The starting design was a nanobody against a bacterial DUF6194 domain-containing protein, and it could not be placed on that target with any confidence. The structures described here were predictions, and every statement about binding was drawn from them without experimental measurement.

Target sequence: MTPEEIIQYVCNALPGVVPKASWGETSLFYNPGRLLPNGVYFCTLKQHNGENDKASNLDREGVFRVAIGLNPKTYVRLFGQKPARPGKGDIVATDHDFKMLNELMPHPIYAWMSWVQILSPSRDKFEGVFPLIEEAHQEAVKKFEKKTANNSVATERFDSVD

Starting nanobody: QVQLQESGGGLVQAGGSLRLSCAASGNIFIIFYSGWYRQAPGKERELVASIFGINRIKYADSVKGRFTISRDNAKNTVYLQMNSLKPEDTAVYYCAAKSLVAVRSRRGSVKIEDYWGQGTQVTVSS

Predicted structure:
């Protein structure tokens, strides 16, 4: 699948998704009606290396990363204990080949925050990992609702002075 | 290992209803596909209904409007509500699932495995 096909698949399947593209990276936010400045992102697609993000060598022809922000419990069920946060410019200490295509694995930089990656997935493999994207979206919806409810609480306090 | 167990089959008169259940047990990771298939004597096994992910539902044309697939994630159970049953619905009904399974290696850590139940008989009398 291409990055554009994946973006359309997610946007068509899940409500309130707003893609935001910058410099070969697209972040998928939950932000229905653009009610918040950004909303809550849960998935990214990246097509090129960054200054401190070269372990997957995304500069290869046709290679891109789908990254998913997992719930910590789901991460642990798939991969075991999360690695420690790496130093600047370093990668997480796992045994994975971070250049391997079409395989779900820890994110080379952000696995300590329960992020995972799959490079250039086939349709079958993408459909297999899509439930993880759905779970990440559901968590983003909960966080979004909490942010908007806090704004309502502030307004309600003014009204209760009466 | 995941095991699938069907229940709720039996004998029912035409126009009646049955509810099939498929309970998943064992070392369950992430089930991303659940499906009901059926096989009548002398026929090929056919898809009846499926769920991809949370809410991508598909039905065979022959059961649309009569059958409803649903899931209870807390119980790891998938249901098939079968209404307005016809003698043509008589078959062995099989539950199927696809799951992500953790496999630790340098090439990646996850593969897809398929699971099948043993089947439950549904008989619709005229």
């Amino acid at each position: 699948m291409t990055p554009e096909e994946i973006i359309q698949y997610v946007c068509n399947a899940l409500p309130g998704v707003v893609p935001k593209a910058s410099w070969g990276e697209t972040s998928l936010f939950y932000n229905p009606g653009r009610l918040l400045p950004n909303g809550v992102y849960f998935c990214t697609l990246k097509q090129h290396n960054g200054e401190n993000d070269k372990a997957s060598n995304l500069d290869r022809e046709g290679v891109f990363r789908v990254a998913i922000g997992l719930n910590p419990k789901t991460y642990v069920r798939l991969f075991g204990q999360k690695p420690a946060r790496p130093g600047k410019g370093d990668i997480v200490a796992t045994d994975h080949d971070f250049k391997m295509l079409n395989e779900l694995m820890p994110h080379p930089i952000y696995a300590w925050m329960s992020w995972v990656q799959i490079l250039s997935p086939s349709r079958d493999k993408f459909e297999g990992v899509f439930p993880l994207i759905e779970e990440a979206h559901q968590e983003a919806v909960k966080k979004f609702e909490k942010k908007t409810a806090n704004n309502s609480v502030a307004t309600e306090r003014f009204d209760s002075v009466d | 290992q995941v095991q699938l167990q069907e229940s709720g089959g039996g004998l029912v008169q035409a126009g009646g209803s049955l509810r099939l259940s498929c309970a998943a047990s064992g070392n369950i990771f992430i089930i991303f596909y659940s499906g009901w298939y059926r096989q009548a004597p002398g026929k090929e096994r056919e898809l009846v209904a499926s769920i991809f992910g949370i809410n991508r539902i598909k039905y065979a044309d022959s059961v649309k409007g009569r059958f409803t697939i649903s899931r209870d994630n807390a119980k790891n159970t998938v249901y098939l509500q079968m209404n307005s049953l016809k003698p043509e619905d008589t078959a062995v009904y099989y539950c199927a699932a696809k799951s992500l399974v953790a496999v630790r290696s340098r090439r990646g850590s996850v593969k897809i495995e398929d699971y099948w139940g043993q089947g439950t008989q549904v008989t619709v009398s005229s």

Residues were numbered sequentially along each chain, not by an antibody convention. Each variant was built on and compared with the baseline, the best design up to that point.

The substitution A102S, in the binder's CDR3 loop, left predicted affinity about the same. Ser102 lay against target Leu78 and hydrogen-bonded to its backbone, but Ala102 had no reliable contacts for comparison. Alanine was retained.

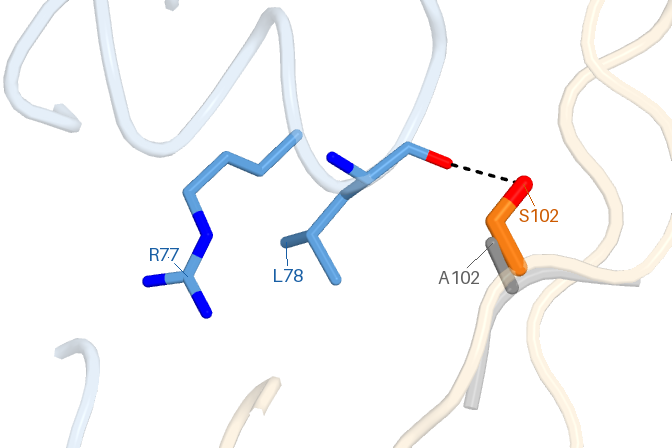
A102S, with the old side chain in gray, the new one in orange, and target Arg77 and Leu78 in blue. In every panel, a dashed line is a polar contact in that particular model; the description keeps to bonds found in a majority of the models.

The CDR3 pair L100D/R104W was expected to reduce affinity and was dropped. It exchanged a hydrophobic residue for an acid and a basic residue for a bulky aromatic. Neither design had a dependable placement, so contacts could not explain the decline.

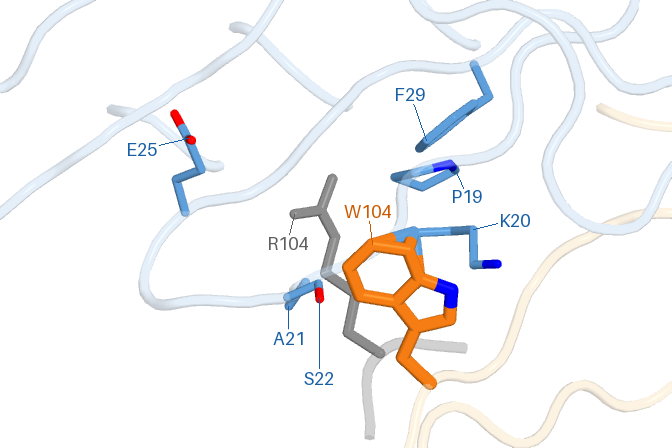
R104W near target Pro19 to Ser22, Glu25 and Phe29, with the old binder laid onto the new pose.

With G108P, also in CDR3, predicted affinity was higher. The nanobody now took up a defined position, with Pro108 resting on target Phe79 and its backbone hydrogen-bonded to target His96. Replacing flexible glycine with a compact, more constrained residue may have steadied the loop. This variant became the baseline.

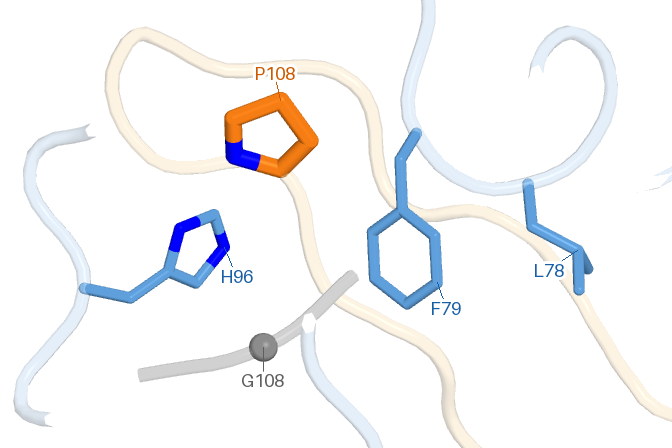
G108P beside target Leu78, Phe79 and His96, with the old binder superimposed on the new pose.

In CDR2, I54L made no appreciable difference to predicted affinity. Both isomers touched target Glu134 and Gln138 and formed a backbone hydrogen bond to Glu134, suggesting that side-chain branching mattered little here. Ile54 stayed.

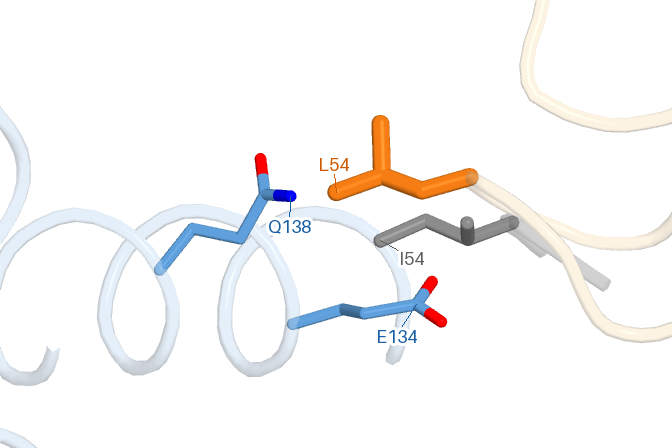
I54L beside target Glu134 and Gln138.

P108T was likewise neutral for predicted affinity. Threonine preserved both the packing against target Phe79 and the backbone bond to His96. The proline ring was therefore not essential, perhaps because a small, beta-branched residue could support the same loop shape. The baseline kept Pro108.

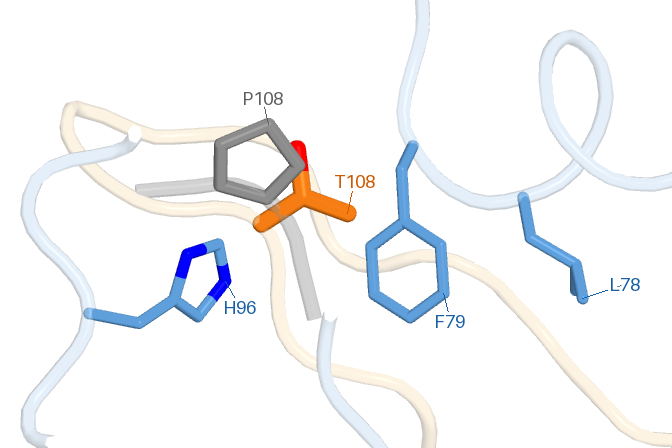
P108T with target Leu78, Phe79 and His96.

Predicted affinity was far lower for L100I/P108L. In the baseline, binder Leu100 sat against Gly128 and Leu132 on a target helix, while Pro108 met target Phe79. The variant could no longer be placed reliably and was discarded, although this comparison alone could not separate the two substitutions.

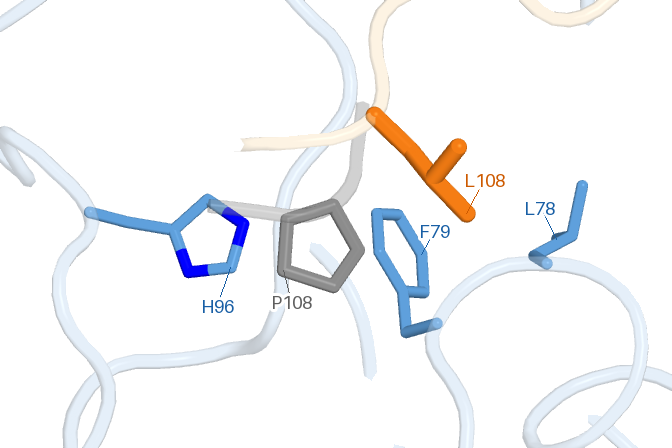
P108L, one of the paired substitutions, with target Leu78, Phe79 and His96.

The CDR3 charge reversal R104E was expected to reduce affinity. Binder Arg104 had hydrogen-bonded to the backbone of target Val76 and Arg77, whereas glutamate, which cannot donate to backbone carbonyls, made no lasting contact. The binder's CDR1 contacts around target Arg77 also rearranged, and binder Phe52 left target Phe130, so the cost may not have been purely local. Arginine was kept.

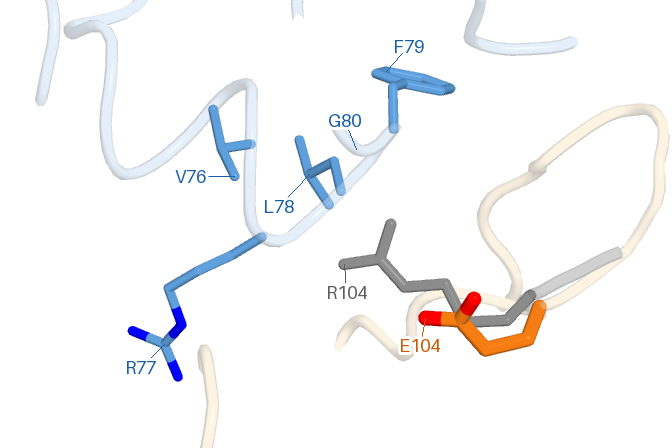
R104E alongside target Val76 to Gly80.

R107H, further along CDR3, lowered predicted affinity. Histidine kept arginine's packing against target Asp95 and the hydrogen bond to its backbone, but no longer reached target His96. Binder Phe52 again lost target Phe130. The shorter side chain probably covered this target loop less well, and it was not adopted.

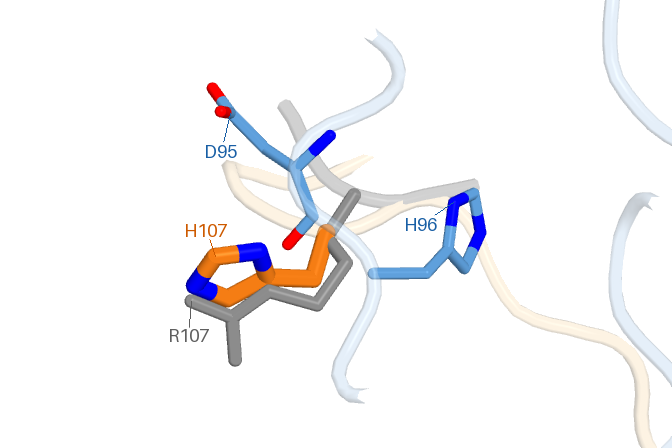
R107H next to target Asp95 and His96.

For L100K/I112F, both in CDR3, predicted affinity fell sharply. Binder Leu100 had touched target Gly128 and Leu132, and Ile112 had touched target Lys125, but the variant had no trustworthy placement. A charge on a nonpolar patch, crowding by the new ring, or both could have been responsible. The baseline stood.

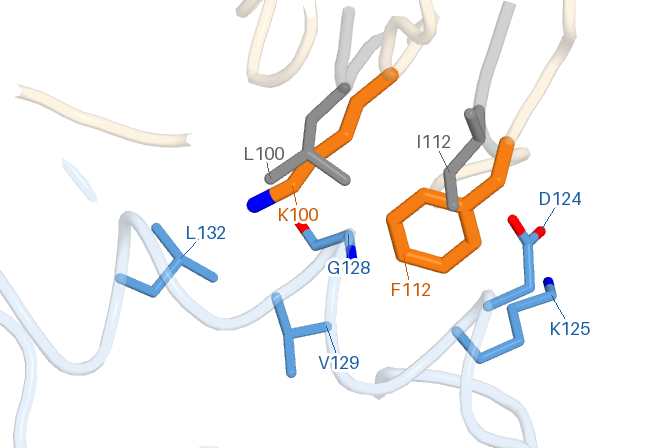
L100K/I112F with target Asp124, Lys125, Gly128, Val129 and Leu132.

R106Y, in CDR3, left predicted affinity essentially unchanged. Arginine's salt bridge to target Asp95 gave way to a glancing tyrosine contact, while binder Phe52 and Ile54 lost touch with target Phe130 and Gln138, respectively. The salt bridge appeared dispensable, but tyrosine offered no advantage and was not kept.

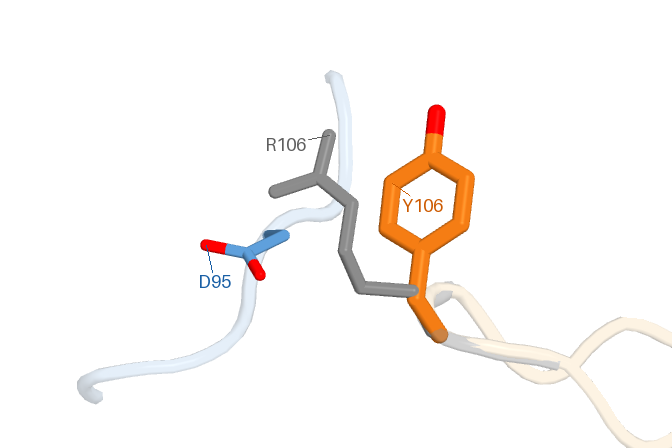
R106Y near target Asp95.

On its own, P108L was expected to reduce affinity greatly, and it was rejected. Proline's contacts with target Phe79 and His96 gave way to an uncertain placement of the whole nanobody. Since threonine had been tolerated, leucine was plausibly too large or unsuited to the loop's shape. This substitution was enough to account for the earlier L100I/P108L result, leaving the effect of L100I unknown.

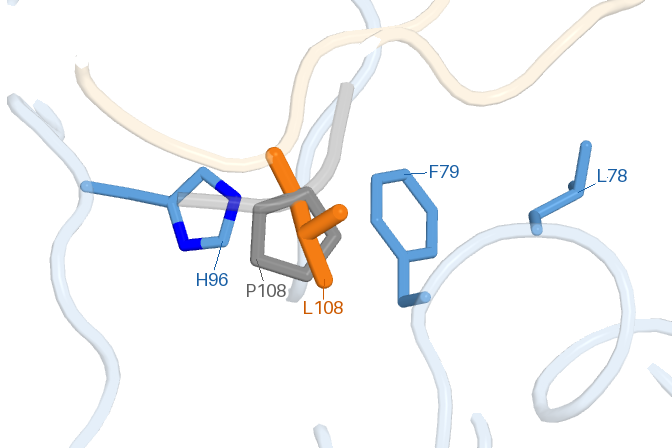
P108L alone, with target Leu78, Phe79 and His96.

In CDR1, F32L gave lower predicted affinity. The phenylalanine had spanned target Glu127, Gly128 and Pro131, but leucine reached only Gly128 and Pro131. A broad ring seemed to cover this helical surface better, and Phe32 remained.

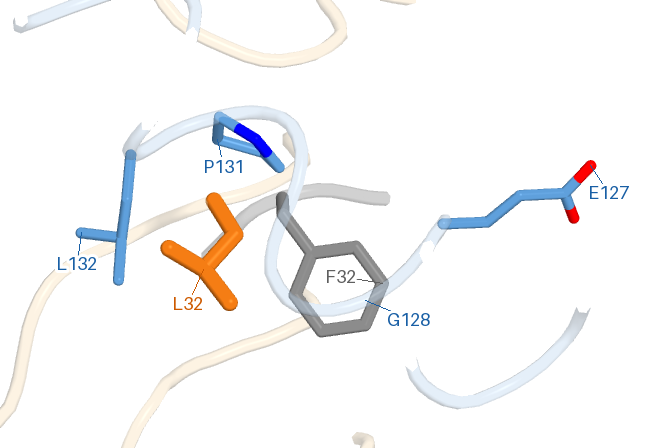
F32L with target Glu127, Gly128, Pro131 and Leu132.

R104W, now made singly, reduced predicted affinity and was set aside. Tryptophan lay against target Phe79 and Gly80 but lacked arginine's hydrogen bonds to the Val76 and Arg77 backbone. Binder Phe29 also lost its backbone bond to target Arg77, and binder Phe52 its contact with Phe130. The new packing apparently did not repay these losses.

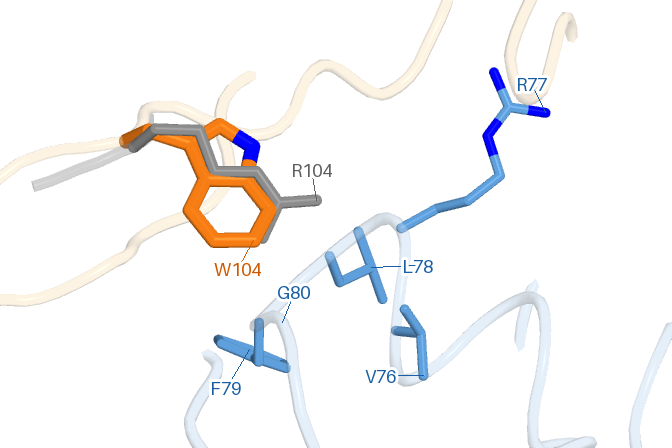
R104W alongside target Val76 to Gly80.

L100W/I112M was expected to enhance affinity greatly. Trp100 kept leucine's contacts with target Gly128 and Leu132, extended to target Leu78, Leu104 and Lys125, and hydrogen-bonded to the Gly128 backbone. Met112 touched target Gly128 as well as Lys125. A large indole able to donate a hydrogen bond, beside a flexible methionine, plausibly filled the space over the glycine, although neither substitution was tested alone.

Elsewhere, binder Ile30 gained contact with target Arg77, and binder Arg56 gained a salt bridge to Glu134 and a hydrogen bond to the Ala13 backbone. Binder Ala102 lost target Leu78, and binder Arg104 its bond to Arg77. Both substitutions entered the baseline.

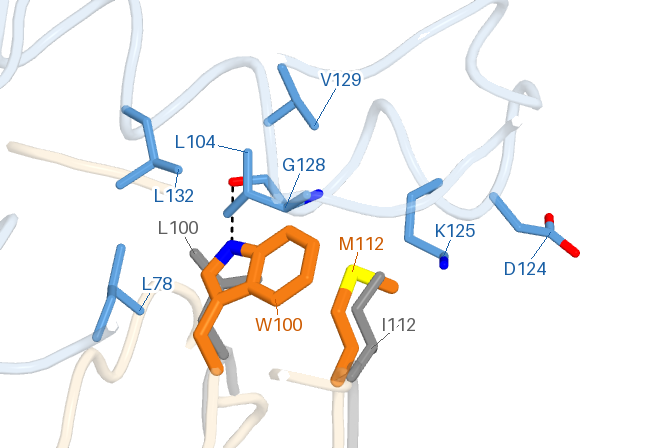
L100W/I112M among target Leu78, Leu104, Lys125, Gly128 and Leu132.

Predicted affinity was much lower with F32N/I54L, which was discarded. Asn32 lost target Glu127 and only grazed Gly128 and Pro131, while Leu54 reproduced isoleucine's contacts. Binder Ile30, Phe52 and Arg56 also lost interactions with target Leu78, Phe130 and the Ala13 backbone, respectively. Because I54L had been neutral on an earlier baseline, the small, polar Asn32 was the likelier cause.

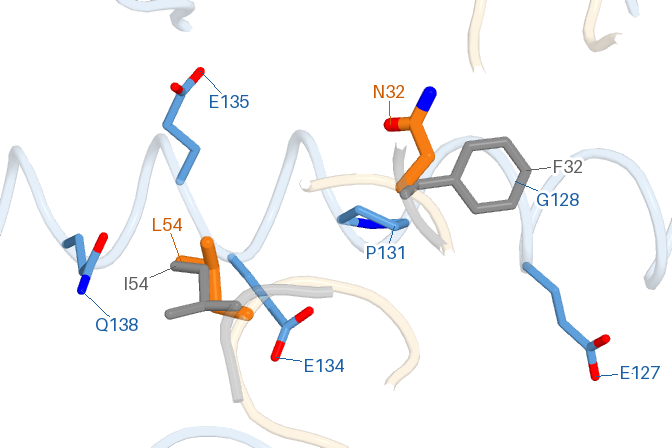
F32N/I54L with target Glu127, Gly128, Pro131, Glu134, Glu135 and Gln138.

F29Y/R56Y, spanning CDR1 and CDR2, had little effect on predicted affinity. Binder residue 29 only brushed target Arg77 in either form. Tyr56 kept arginine's contacts with target Ala13 and Phe130 and replaced the Glu134 salt bridge with packing. New contacts from binder Ile30, Ile54 and Asn55 may have offset the missing charge pair. Neither substitution was carried forward.

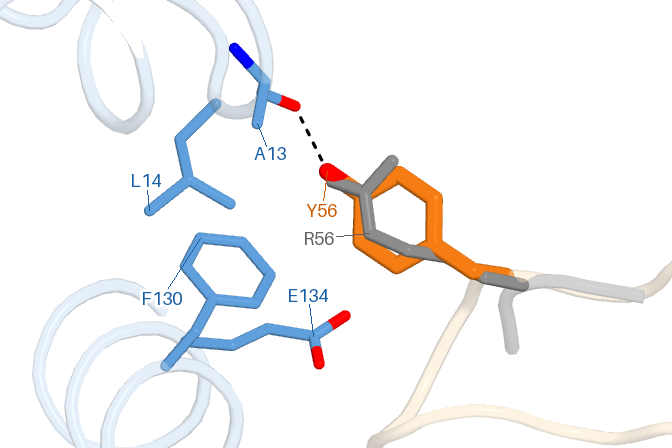
R56Y with target Ala13, Leu14, Phe130 and Glu134.

I28G, in CDR1, raised predicted affinity and was adopted. Ile28 had made no persistent contact, and glycine merely skimmed target Arg77, so direct contacts hardly explained the gain. Binder Ile30 newly reached target Thr74, while binder Arg56 stopped packing against Ala13. Glycine may have let the loop settle more comfortably.

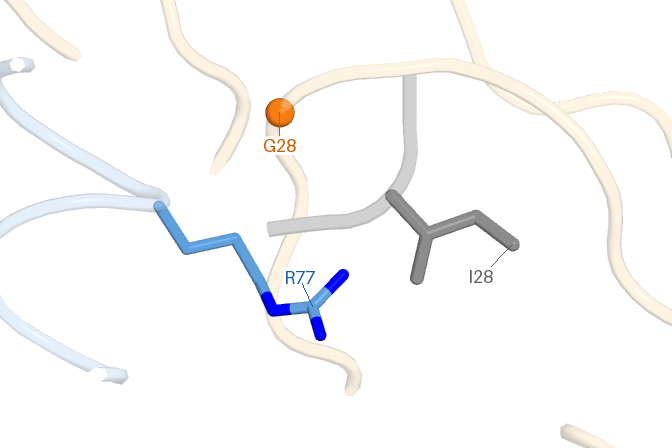
I28G near target Arg77, with the old binder overlaid on the new pose.

The best design overall carried I28G/L100W/G108P/I112M. Its predicted affinity was far higher than that of the starting nanobody, and its interface was modelled with confidence.

Final nanobody: QVQLQESGGGLVQAGGSLRLSCAASGNGFIIFYSGWYRQAPGKERELVASIFGINRIKYADSVKGRFTISRDNAKNTVYLQMNSLKPEDTAVYYCAAKSWVAVRSRRPSVKMEDYWGQGTQVTVSS

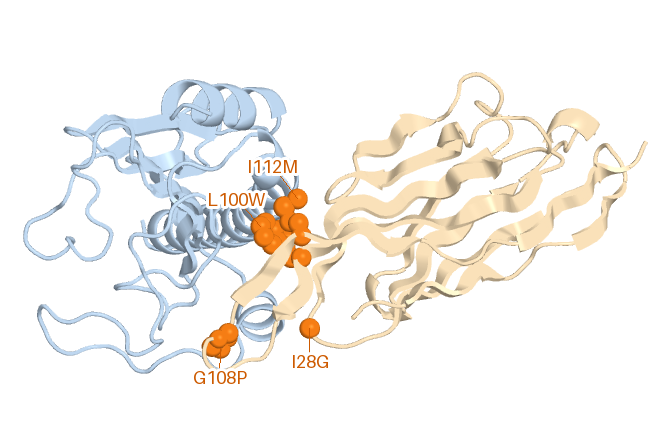
The final complex, with the target in pale blue, the binder in pale orange, and side chains that differ from the start as orange spheres.

The predictions favored broad, largely hydrophobic coverage of the target helix around Gly128, Pro131 and Leu132. On the binder, this meant an aromatic ring at position 32 and the pairing of Trp100 with Met112, with Phe52 also resting on the helix. Binder Ile30, Ala102 and Val110 covered the neighboring patch around target Leu78. A compact proline or threonine suited binder position 108 against target Phe79, and glycine was preferred to isoleucine at position 28.

Polar contacts bordered this core. Binder Lys98 and Arg56 paired with target Glu127 and Glu134, the backbone of binder Ile54 bonded to Glu134, and binder Arg107 lay along target Asp95 and His96. Arginine was favored over the replacements tried at binder positions 104 and 107, whereas positions 54, 102 and 106 tolerated theirs. The predictions argued against leucine at 108, smaller or polar residues at 32, and the paired substitutions that put a charge at 100.